The binder covered a mixed patch of a Halobacteria nucleotide-binding protein of the UspA family: a helix bearing both charged and nonpolar side chains, the loop and strand that follow it, and the ends of neighboring helices. The design was an antibody Fv.

Target sequence: MYTDILIPTDGSQGAKAALEHSIEIASKWDATLHTLYVADARLARSGPLLETLRGEGRKAVRDVEVTGIQVGLAVVTEIVEGNPHEEILDYVTEYGIDIVIMGTTAGQVSTES

Starting Fv: VH: QVQLVQSGAEVKKPGSSVKVSCKASGGSSFIRNVSWVRQAPGQGLEWMGWINLNRGIINYAQKFQGRVIITADESSNTAYMELNSLKSEDTAVYYCAKAVQIRGSRRDGTPSILIIIWGQGTMVTVSS VL: DIVLTQTPLSLPVSLGDQASISCRSSQSLVDSNGDTYLHWYLQKPGQSPKLLIYKVSVRLSGVPDRFSGSGSGTDFTLKISRVEAEDLGVYFCSQGYEDDGTTFGAGTKLELK

Here is the predicted structure of the unmutated complex.
């Protein structure tokens, strides 16, 4: 039984399959869908660049939110600054994430629990 | 797409009770977050209460506290609303609705309720 | 309870008109993250209400772009740039700021002159 599912996003359009897979799993259990965008601090050293990344993050998490709400799922969105790997691990621990679903460069889906 | 299908119309006498059912269909989702809202003829929407099984929460609007009982049966994927001690002013269409909590972009932000999918409504007529 | 006051209660229009519906909240609906929990529903004659716009301005998929929501804090507006016959019905604003309940405005009936 899953209650909390995380879809990390790096600002790309992400794999459509990853979002579809997440919705499929979340809908079965009425789980909460979490989306996290990490504005990579190593790339965003200036205010204007950081704000550009935050804008992209707002768009990315908004797309997941609207899609989840449209099909009747609870959604949590989060935008943070930091190291992507560290922030994802911290999020998993803090929110008790049951499964992480990622898109790959080839558009495939990977899952980690 | 998930749909909420409610039980049929009922005619009741004052002093009696009514129990309206609400079953999720058209998908594989469980019914875990349900609000009940009523609408008297020609009137607006009045929230009655909700159940959130993921949070273990049942809350009732103050106006209905003590008269309404909201339950869910996970095995049948069905939610119920029972309204007791019926009066003529309880004549209304009763809606079940899937409600979810949404939270903004901070980890410790306050959750908020959003009603997203509505059942077809159940007319309850209370006549003396 | 948070009170939502809608104006006008009745809005007669001709098809093709612009329409503007106001919702005022008795207290701010903005959370500590800056999100604002004001939503808009349409109830067409003989139908259940349907969610159009959530968090002030976010349209669900399938909602025409002639619908727009705006506002801040306590004052909110729903606009329809060119009213079509399918837009007729009763519009309700709703708040979800409190975590144990929701309230609705009294409704604005959009009807033909």
């Amino acid at each position: 039984m899953y209650t909390d599912i995380l879809i990390p996003t790096d600002g790309s359009q992400g794999a459509k399959a990853a979002l579809e897979h997440s919705i499929e799993i979340a809908s079965k259990w009425d789980a909460t869908l979490h989306t996290l965008y990490v504005a990579d601090a190593r790339l965003a050293r200036s205010g204007p660049l950081l704000e550009t990344l935050r804008g992209e993050g707002r768009k990315a998490v908004r797309d997941v939110e609207v899609t989840g709400i449209q099909v009747g799922l609870a959604v949590v969105t989060e935008i943070v600054e930091g190291n992507p790997h560290e922030e994802i691990l911290d999020y998993v621990t803090e929110y008790g994430i049951d499964i992480v679903i990622m898109g790959t460069t080839a558009g495939q889906v990977s899952t980690e629990s | 797409q998930v749909q909420l299908v409610q039980s049929g119309a009922e005619v009741k006498k004052p002093g009696s009770s009514v129990k309206v059912s609400c079953k999720a269909s058209g998908g594989s989702s469980f019914i875990r977050n349900v609000s009940w809202v009523r609408q008297a003829p020609g009137q607006g929407l009045e929230w009655m209460g909700w159940i959130n099984l993921n949070r273990g929460i049942i809350n009732y609007a103050q106006k209905f506290q003590g008269r309404v009982i909201i339950t869910a049966d996970e095995s049948s994927n069905t939610a119920y609303m029972e309204l007791n001690s019926l009066k003529s002013e309880d004549t209304a269409v009763y809606y079940c609705a899937k409600a979810v909590q949404i939270r903004g972009s901070r980890r410790d932000g306050t959750p908020s309720i959003l009603i997203i999918i509505w059942g077809q409504g159940t007319m309850v007529t209370v006549s003396s | 309870d948070i009170v939502l006051t809608q104006t006008p209660l009745s809005l007669p229009v001709s098809l093709g008109d612009q329409a503007s519906i106001s919702c005022r909240s008795s207290q701010s609906l903005v959370d500590s993250n800056g999100d604002t929990y004001l939503h808009w529903y349409l109830q067409k004659p003989g139908q259940s209400p349907k969610l159009l716009i959530y968090k002030v301005s976010v349209r669900l998929s399938g909602v025409p772009d002639r619908f727009s929501g705006s506002g801040s804090g306590t004052d909110f507006t729903l606009k329809i740039s060119r009213v079509e016959a399918e837009d007729l019905g009763v519009y309700f604003c709703s708040q979800g700021y409190e975590d144990d309940g929701t309230t609705f405005g009294a409704g604005t009936k959009l009807e033909l002159k």

All structures and binding outcomes here came from computation, not experiment. Numbering runs sequentially along each chain. Binder residues are marked VH or VL, and unmarked residues belong to the target. Each mutant was compared with the parent sequence, the best design up to that point.

## VH I116V

VH I116V was predicted to improve binding and became the parent sequence. This CDR-H3 position packed against G72, in the loop after the target helix, both before and after the mutation. Glycine lets a partner approach the backbone closely, which may have suited the shorter valine, but the contacts showed no clear cause.

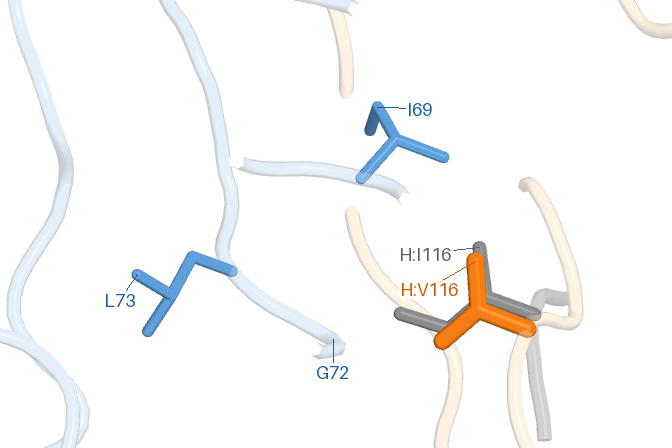
VH I116V beside target I69, G72 and L73, with the old side chain gray, the new one orange and target residues blue. Each close-up shows one of several predicted models, with close polar atoms joined by dashes; the description keeps to bonds found in a majority of the models.

## VH I31L

VH I31L was computed to be favorable and was carried forward. In CDR-H1, isoleucine had only grazed D30, and leucine made no lasting target contact, so the benefit was probably indirect. In CDR-H3, VH R103 gained a salt bridge with E78 and VH V116 reached I69. Meanwhile, VH R103 lost its backbone hydrogen bond with V75, and packing loosened at VH K98 and VH I102.

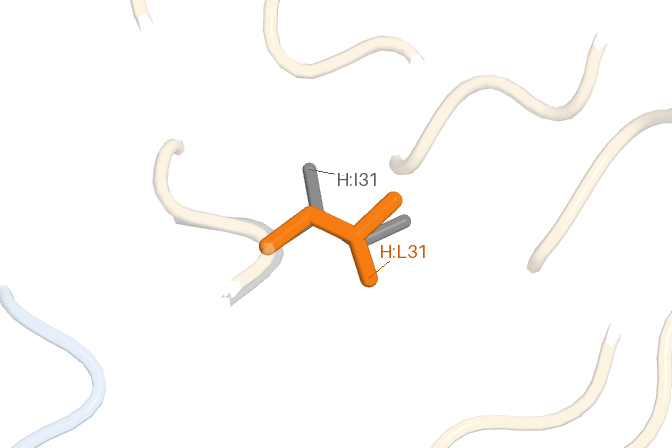
VH I31L, with no target residue near enough to be drawn.

## VH I102F

VH I102F was predicted to impair binding and was dropped. The CDR-H3 isoleucine had brushed I69 and V75, whereas phenylalanine packed on I69. VH S29 gained a backbone hydrogen bond with S27, but the salt bridge from VH R103 to E78 disappeared. The bulky ring may have gained its contact at the expense of the loop's fit.

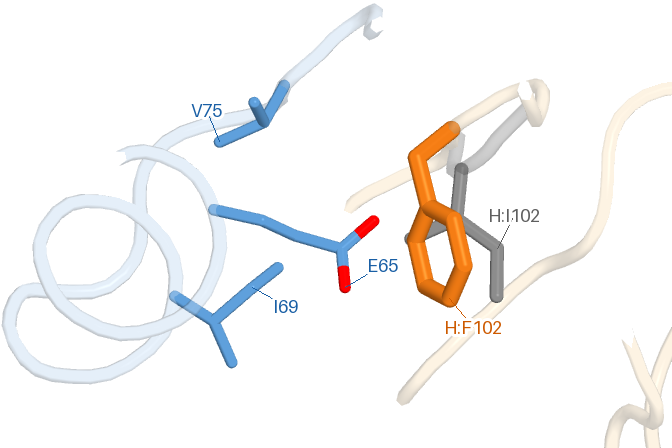
VH I102F near target E65, I69 and V75.

## VL K55Y

VL K55Y was computed to be unfavorable, so the parent sequence stayed. This CDR-L2 lysine had formed a salt bridge with E65 while lying near the like-charged R62. Tyrosine hardly touched either, and VH R103 lost E78. The attraction to E65 was apparently worth more than relief from the repulsion.

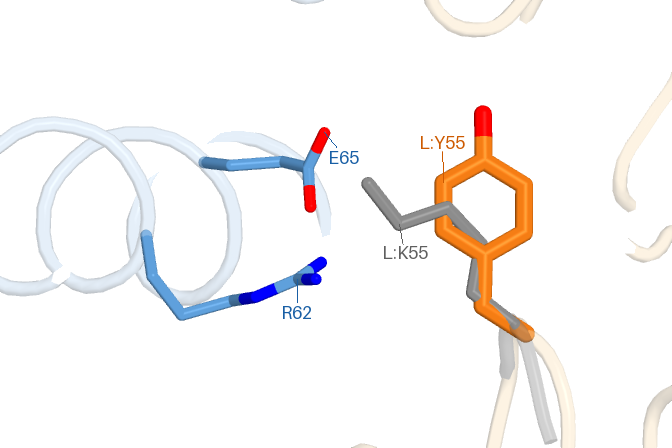
VL K55Y near target R62 and E65.

## VL R59K

VL R59K left predicted binding about the same and was not kept. Both basic side chains only skimmed V66 from CDR-L2, consistent with a peripheral position. VH V116 lost its packing on I69 without evident cost.

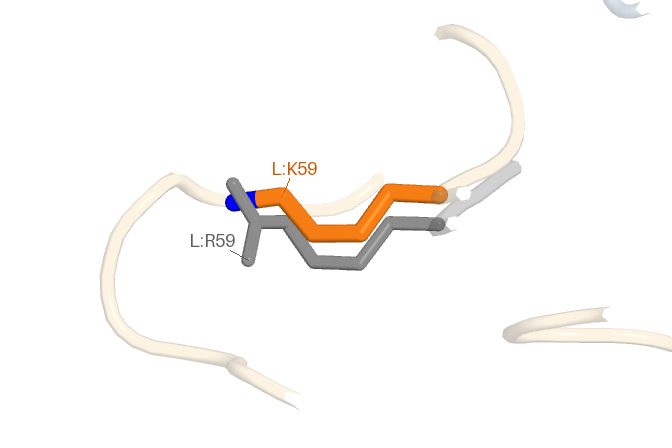
VL R59K, with no target residue within drawing distance.

## VH V100F + VL K55Y + VL L60H

VH V100F + VL K55Y + VL L60H was predicted to impair binding severely and was discarded. In CDR-H3, phenylalanine extended valine's packing on L73 and A74 to I69 and V75. In CDR-L2, tyrosine replaced the E65 salt bridge with a hydrogen bond, and histidine packed on Q70.

The pose shifted, however. Despite new CDR-H2 bonds to D4 and D30, hydrogen bonds from VH K98 to G72 and from VL Y54 to E65 were lost, as was the E78 salt bridge. VL K55Y had been unfavorable alone, but the large drop could not be assigned to any one mutation.

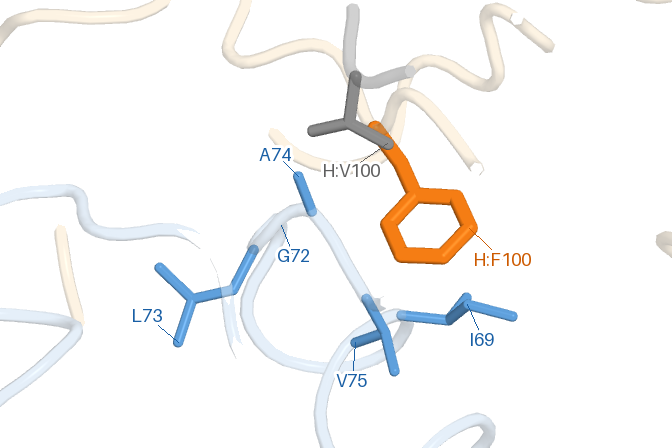
VH V100F near target I69, G72, L73, A74 and V75.

## VL L60Q

The mutant VL L60Q was computed to be unfavorable and was set aside. Glutamine, like leucine, made only glancing contact with I69 and Q70. Elsewhere, VH gained contacts around M1, D4 and D30, while VH R103 lost E78, VH V116 lost I69 and VL Y54 lost its hydrogen bond to E65. Leucine may have helped to position its neighbors.

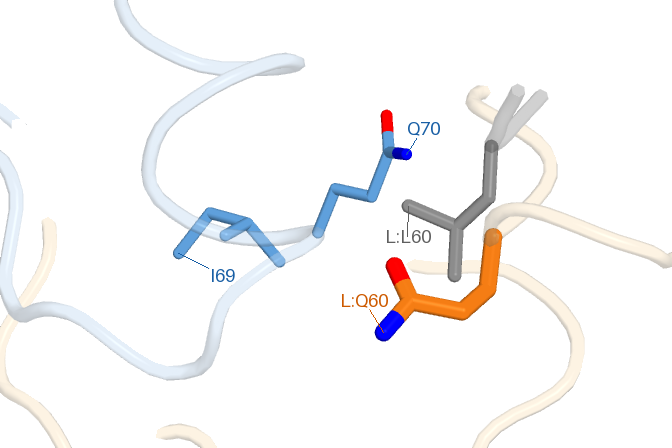
VL L60Q near target I69 and Q70.

## VL L60V

VL L60V was computed to be strongly unfavorable and was not retained. Valine had no persistent target contact. VH R106 gained packing on Y95, but the E78 salt bridge and the packing of VH V116 on I69 were again lost. Nonpolar character alone seemed insufficient here, although the contacts did not explain the size of the drop.

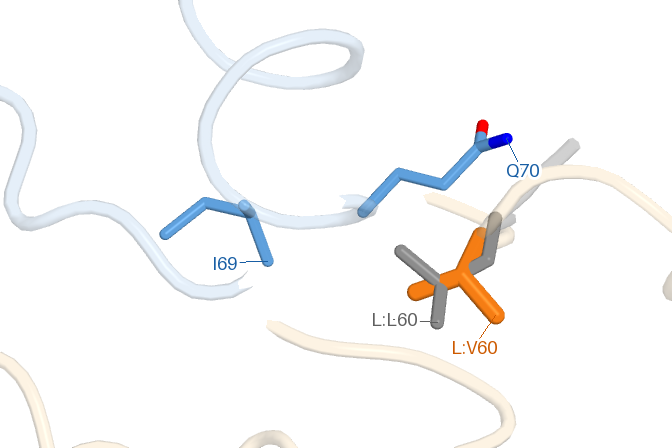
VL L60V near target I69 and Q70.

## VH R32N + V100P + R106P

VH R32N + V100P + R106P was predicted to improve binding and became the new parent sequence. In CDR-H1, VH N32 kept packing on D30 and made a backbone hydrogen bond to it, replacing arginine's bond to the W29 backbone. VH P100 added G72 to the packing on L73 and A74. VH P106 settled against V76, E78, Y91 and Y95, where arginine had made no stable contact.

VH Q101 also paired with the V75 backbone, and VH I102 regained I69. Proline restricts the backbone and packs well on aromatic rings, so the prolines may have shaped CDR-H3 to fit the strand, though no mutation was isolated. The gain came despite losing the E78 salt bridge and the hydrogen bond from VH K98 to G72.

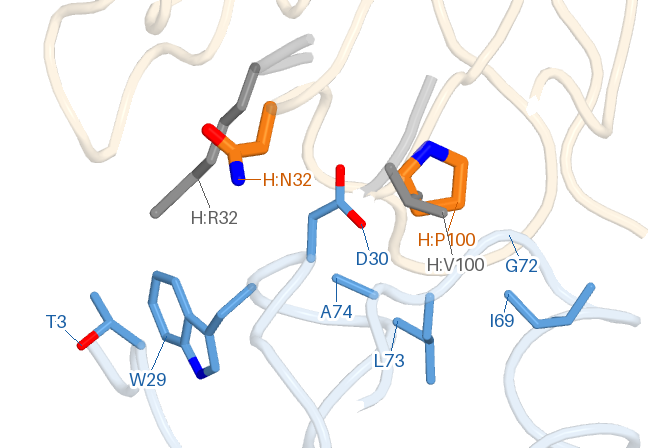
VH V100P and VH R32N with target T3, W29, D30, I69 and G72 to A74.

## VH N54R

VH N54R was computed to be roughly neutral and was not adopted. The CDR-H2 asparagine had barely reached T3 and D30. Arginine packed on T3 and hydrogen-bonded to the backbone of W29 and D30. The cost of ordering and desolvating a long charged side chain may have offset these contacts.

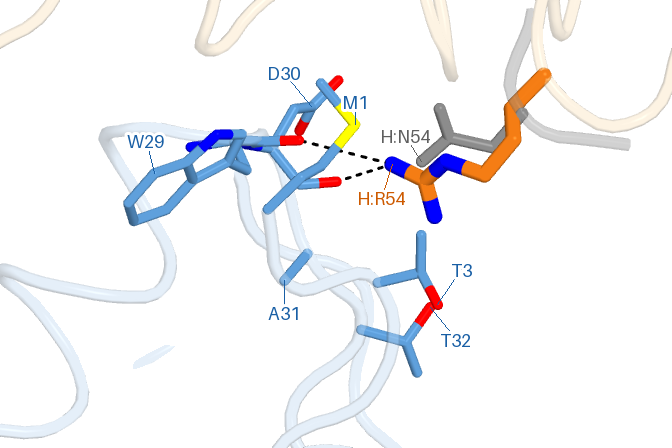
VH N54R near target M1, T3 and W29 to T32.

## VH I102T

For VH I102T, the change was computed to be unfavorable, and the parent sequence stood. Threonine still packed on I69, and small packing gains appeared at W29 and G72, so no lost contact explained the result. A smaller, polar side chain probably suited the nonpolar I69 less well.

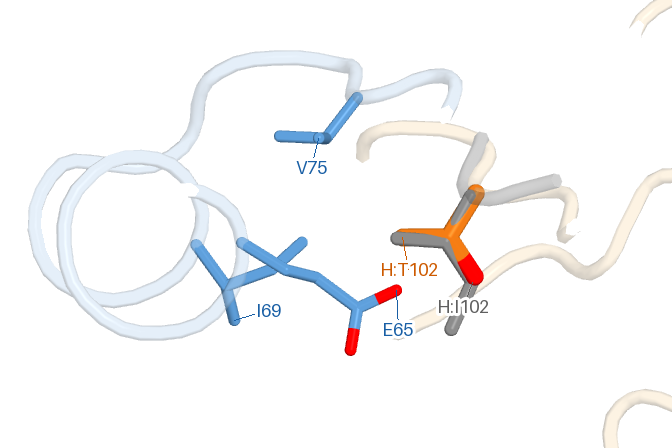
VH I102T near target E65, I69 and V75.

## VH N33H + VH K98I + VL L60N

VH N33H + VH K98I + VL L60N was predicted to impair binding and was rejected. In CDR-H1, histidine exchanged a faint contact with D30 for faint ones with G72 and A74. In CDR-H3, VH I98 gave up the D30 salt bridge and firm packing on G72. VL N60 gained a hydrogen bond to Q70, while VH I102 and VH L114 left I69. Losing the charge pair was a plausible cause, but it was not tested separately.

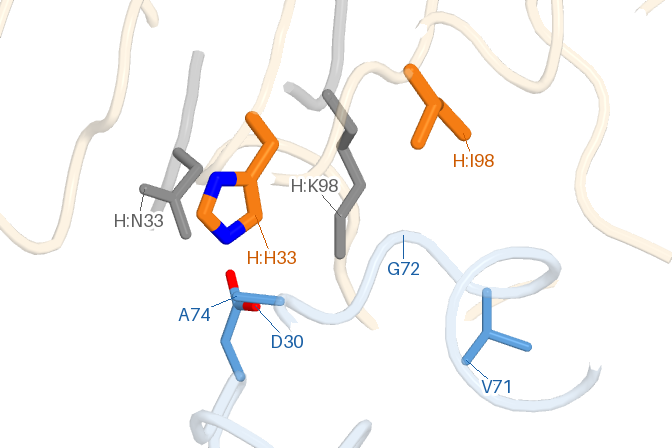
VH K98I and VH N33H near target D30, V71, G72 and A74.

## VH R103Y

VH R103Y was computed to be unfavorable and was not carried forward. Tyrosine preserved the backbone pairing with V75 and T77, and added packing on V76 and a further bond to T77. However, nearby VH S105 lost its backbone hydrogen bond with T77. The ring may have disturbed the pairing along the strand, or the positive charge may have been useful on this acidic target.

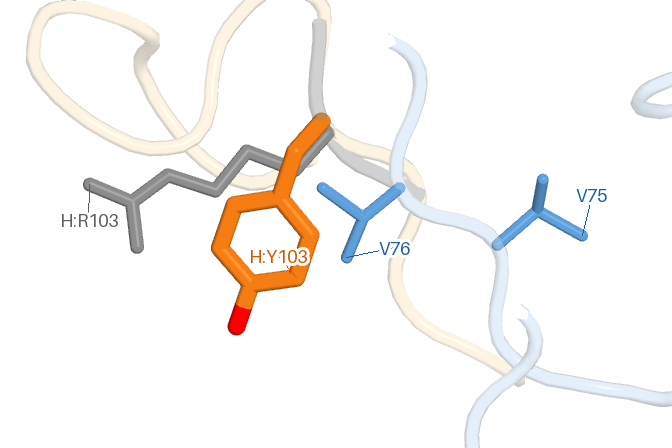
VH R103Y near target V75 and V76.

## VH N54R + I102V + R103K

VH N54R + I102V + R103K made little difference to predicted binding, and the parent sequence was retained. VH R54 again reached T3, W29 and D30. VH V102 kept I69 and added E65, and VH K103 maintained the backbone pairing with V75 and T77. Keeping an aliphatic and a basic residue at these CDR-H3 positions appeared tolerable, though opposing effects could have canceled.

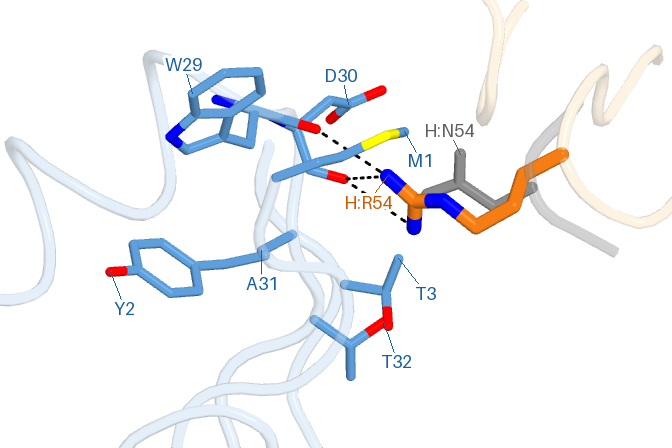
VH N54R near target M1 to T3 and W29 to T32.

## VH S28T + F30V + L114V

VH S28T + F30V + L114V was computed to be about neutral and was not kept. In CDR-H1, VH T28 remained marginal near K28, and VH V30 lost the packing on W29. In CDR-H3, VH V114 no longer reached I69. New contacts may have compensated, including VH P100 on I69 and a salt bridge from VL D35 to R62.

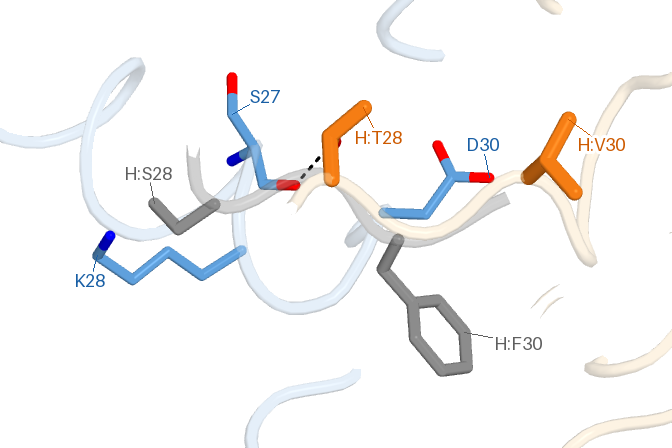
VH F30V and VH S28T near target S27, K28 and D30, with the old binder laid onto the new pose.

## VH F30V

Alone, VH F30V had no clear effect on predicted binding, leaving the parent sequence in place. Valine packed on W29 as phenylalanine had, suggesting that this contact did not require an aromatic ring.

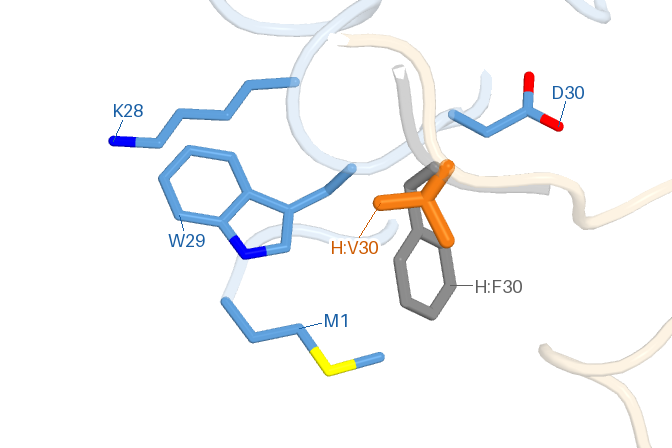
VH F30V near target M1, K28, W29 and D30.

## The resulting design and what the target favored

The best design carried VH I31L + R32N + V100P + R106P + I116V, with VL unchanged. It was predicted to bind far better than the starting Fv, with a confidently modeled interface.

Final Fv: VH: QVQLVQSGAEVKKPGSSVKVSCKASGGSSFLNNVSWVRQAPGQGLEWMGWINLNRGIINYAQKFQGRVIITADESSNTAYMELNSLKSEDTAVYYCAKAPQIRGSPRDGTPSILIVIWGQGTMVTVSS VL: DIVLTQTPLSLPVSLGDQASISCRSSQSLVDSNGDTYLHWYLQKPGQSPKLLIYKVSVRLSGVPDRFSGSGSGTDFTLKISRVEAEDLGVYFCSQGYEDDGTTFGAGTKLELK

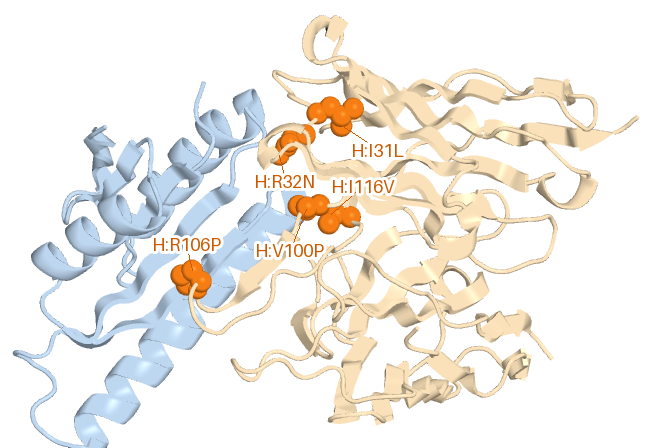
The whole final complex, with the target pale blue, the binder pale orange and side chains that differ from the start as orange spheres.

The predictions favored a CDR-H3 that paired with the backbone of V75 and T77 through VH Q101, VH R103 and VH S105. Compact nonpolar residues flanked this pairing: VH P100 on G72 to A74, VH P106 against V76, Y91 and Y95, and VH I102 and VH V116 on I69. Basic side chains met the acidic surroundings, with VH K98 at D30, VH R107 at E94 and VL K55 at E65. The framework residue VL Y54 lay along the helix at E65, V66 and I69, while VH F30 and VH N32 covered W29 and D30.

The predictions argued for keeping VL L60 despite its slight contact, and against aromatic replacements for VH I102, VH R103 or VL K55, or threonine in place of VH I102. Added contacts alone were a poor guide, and the modeled gains came with mutations to small or medium, uncharged side chains in CDR-H1 and CDR-H3.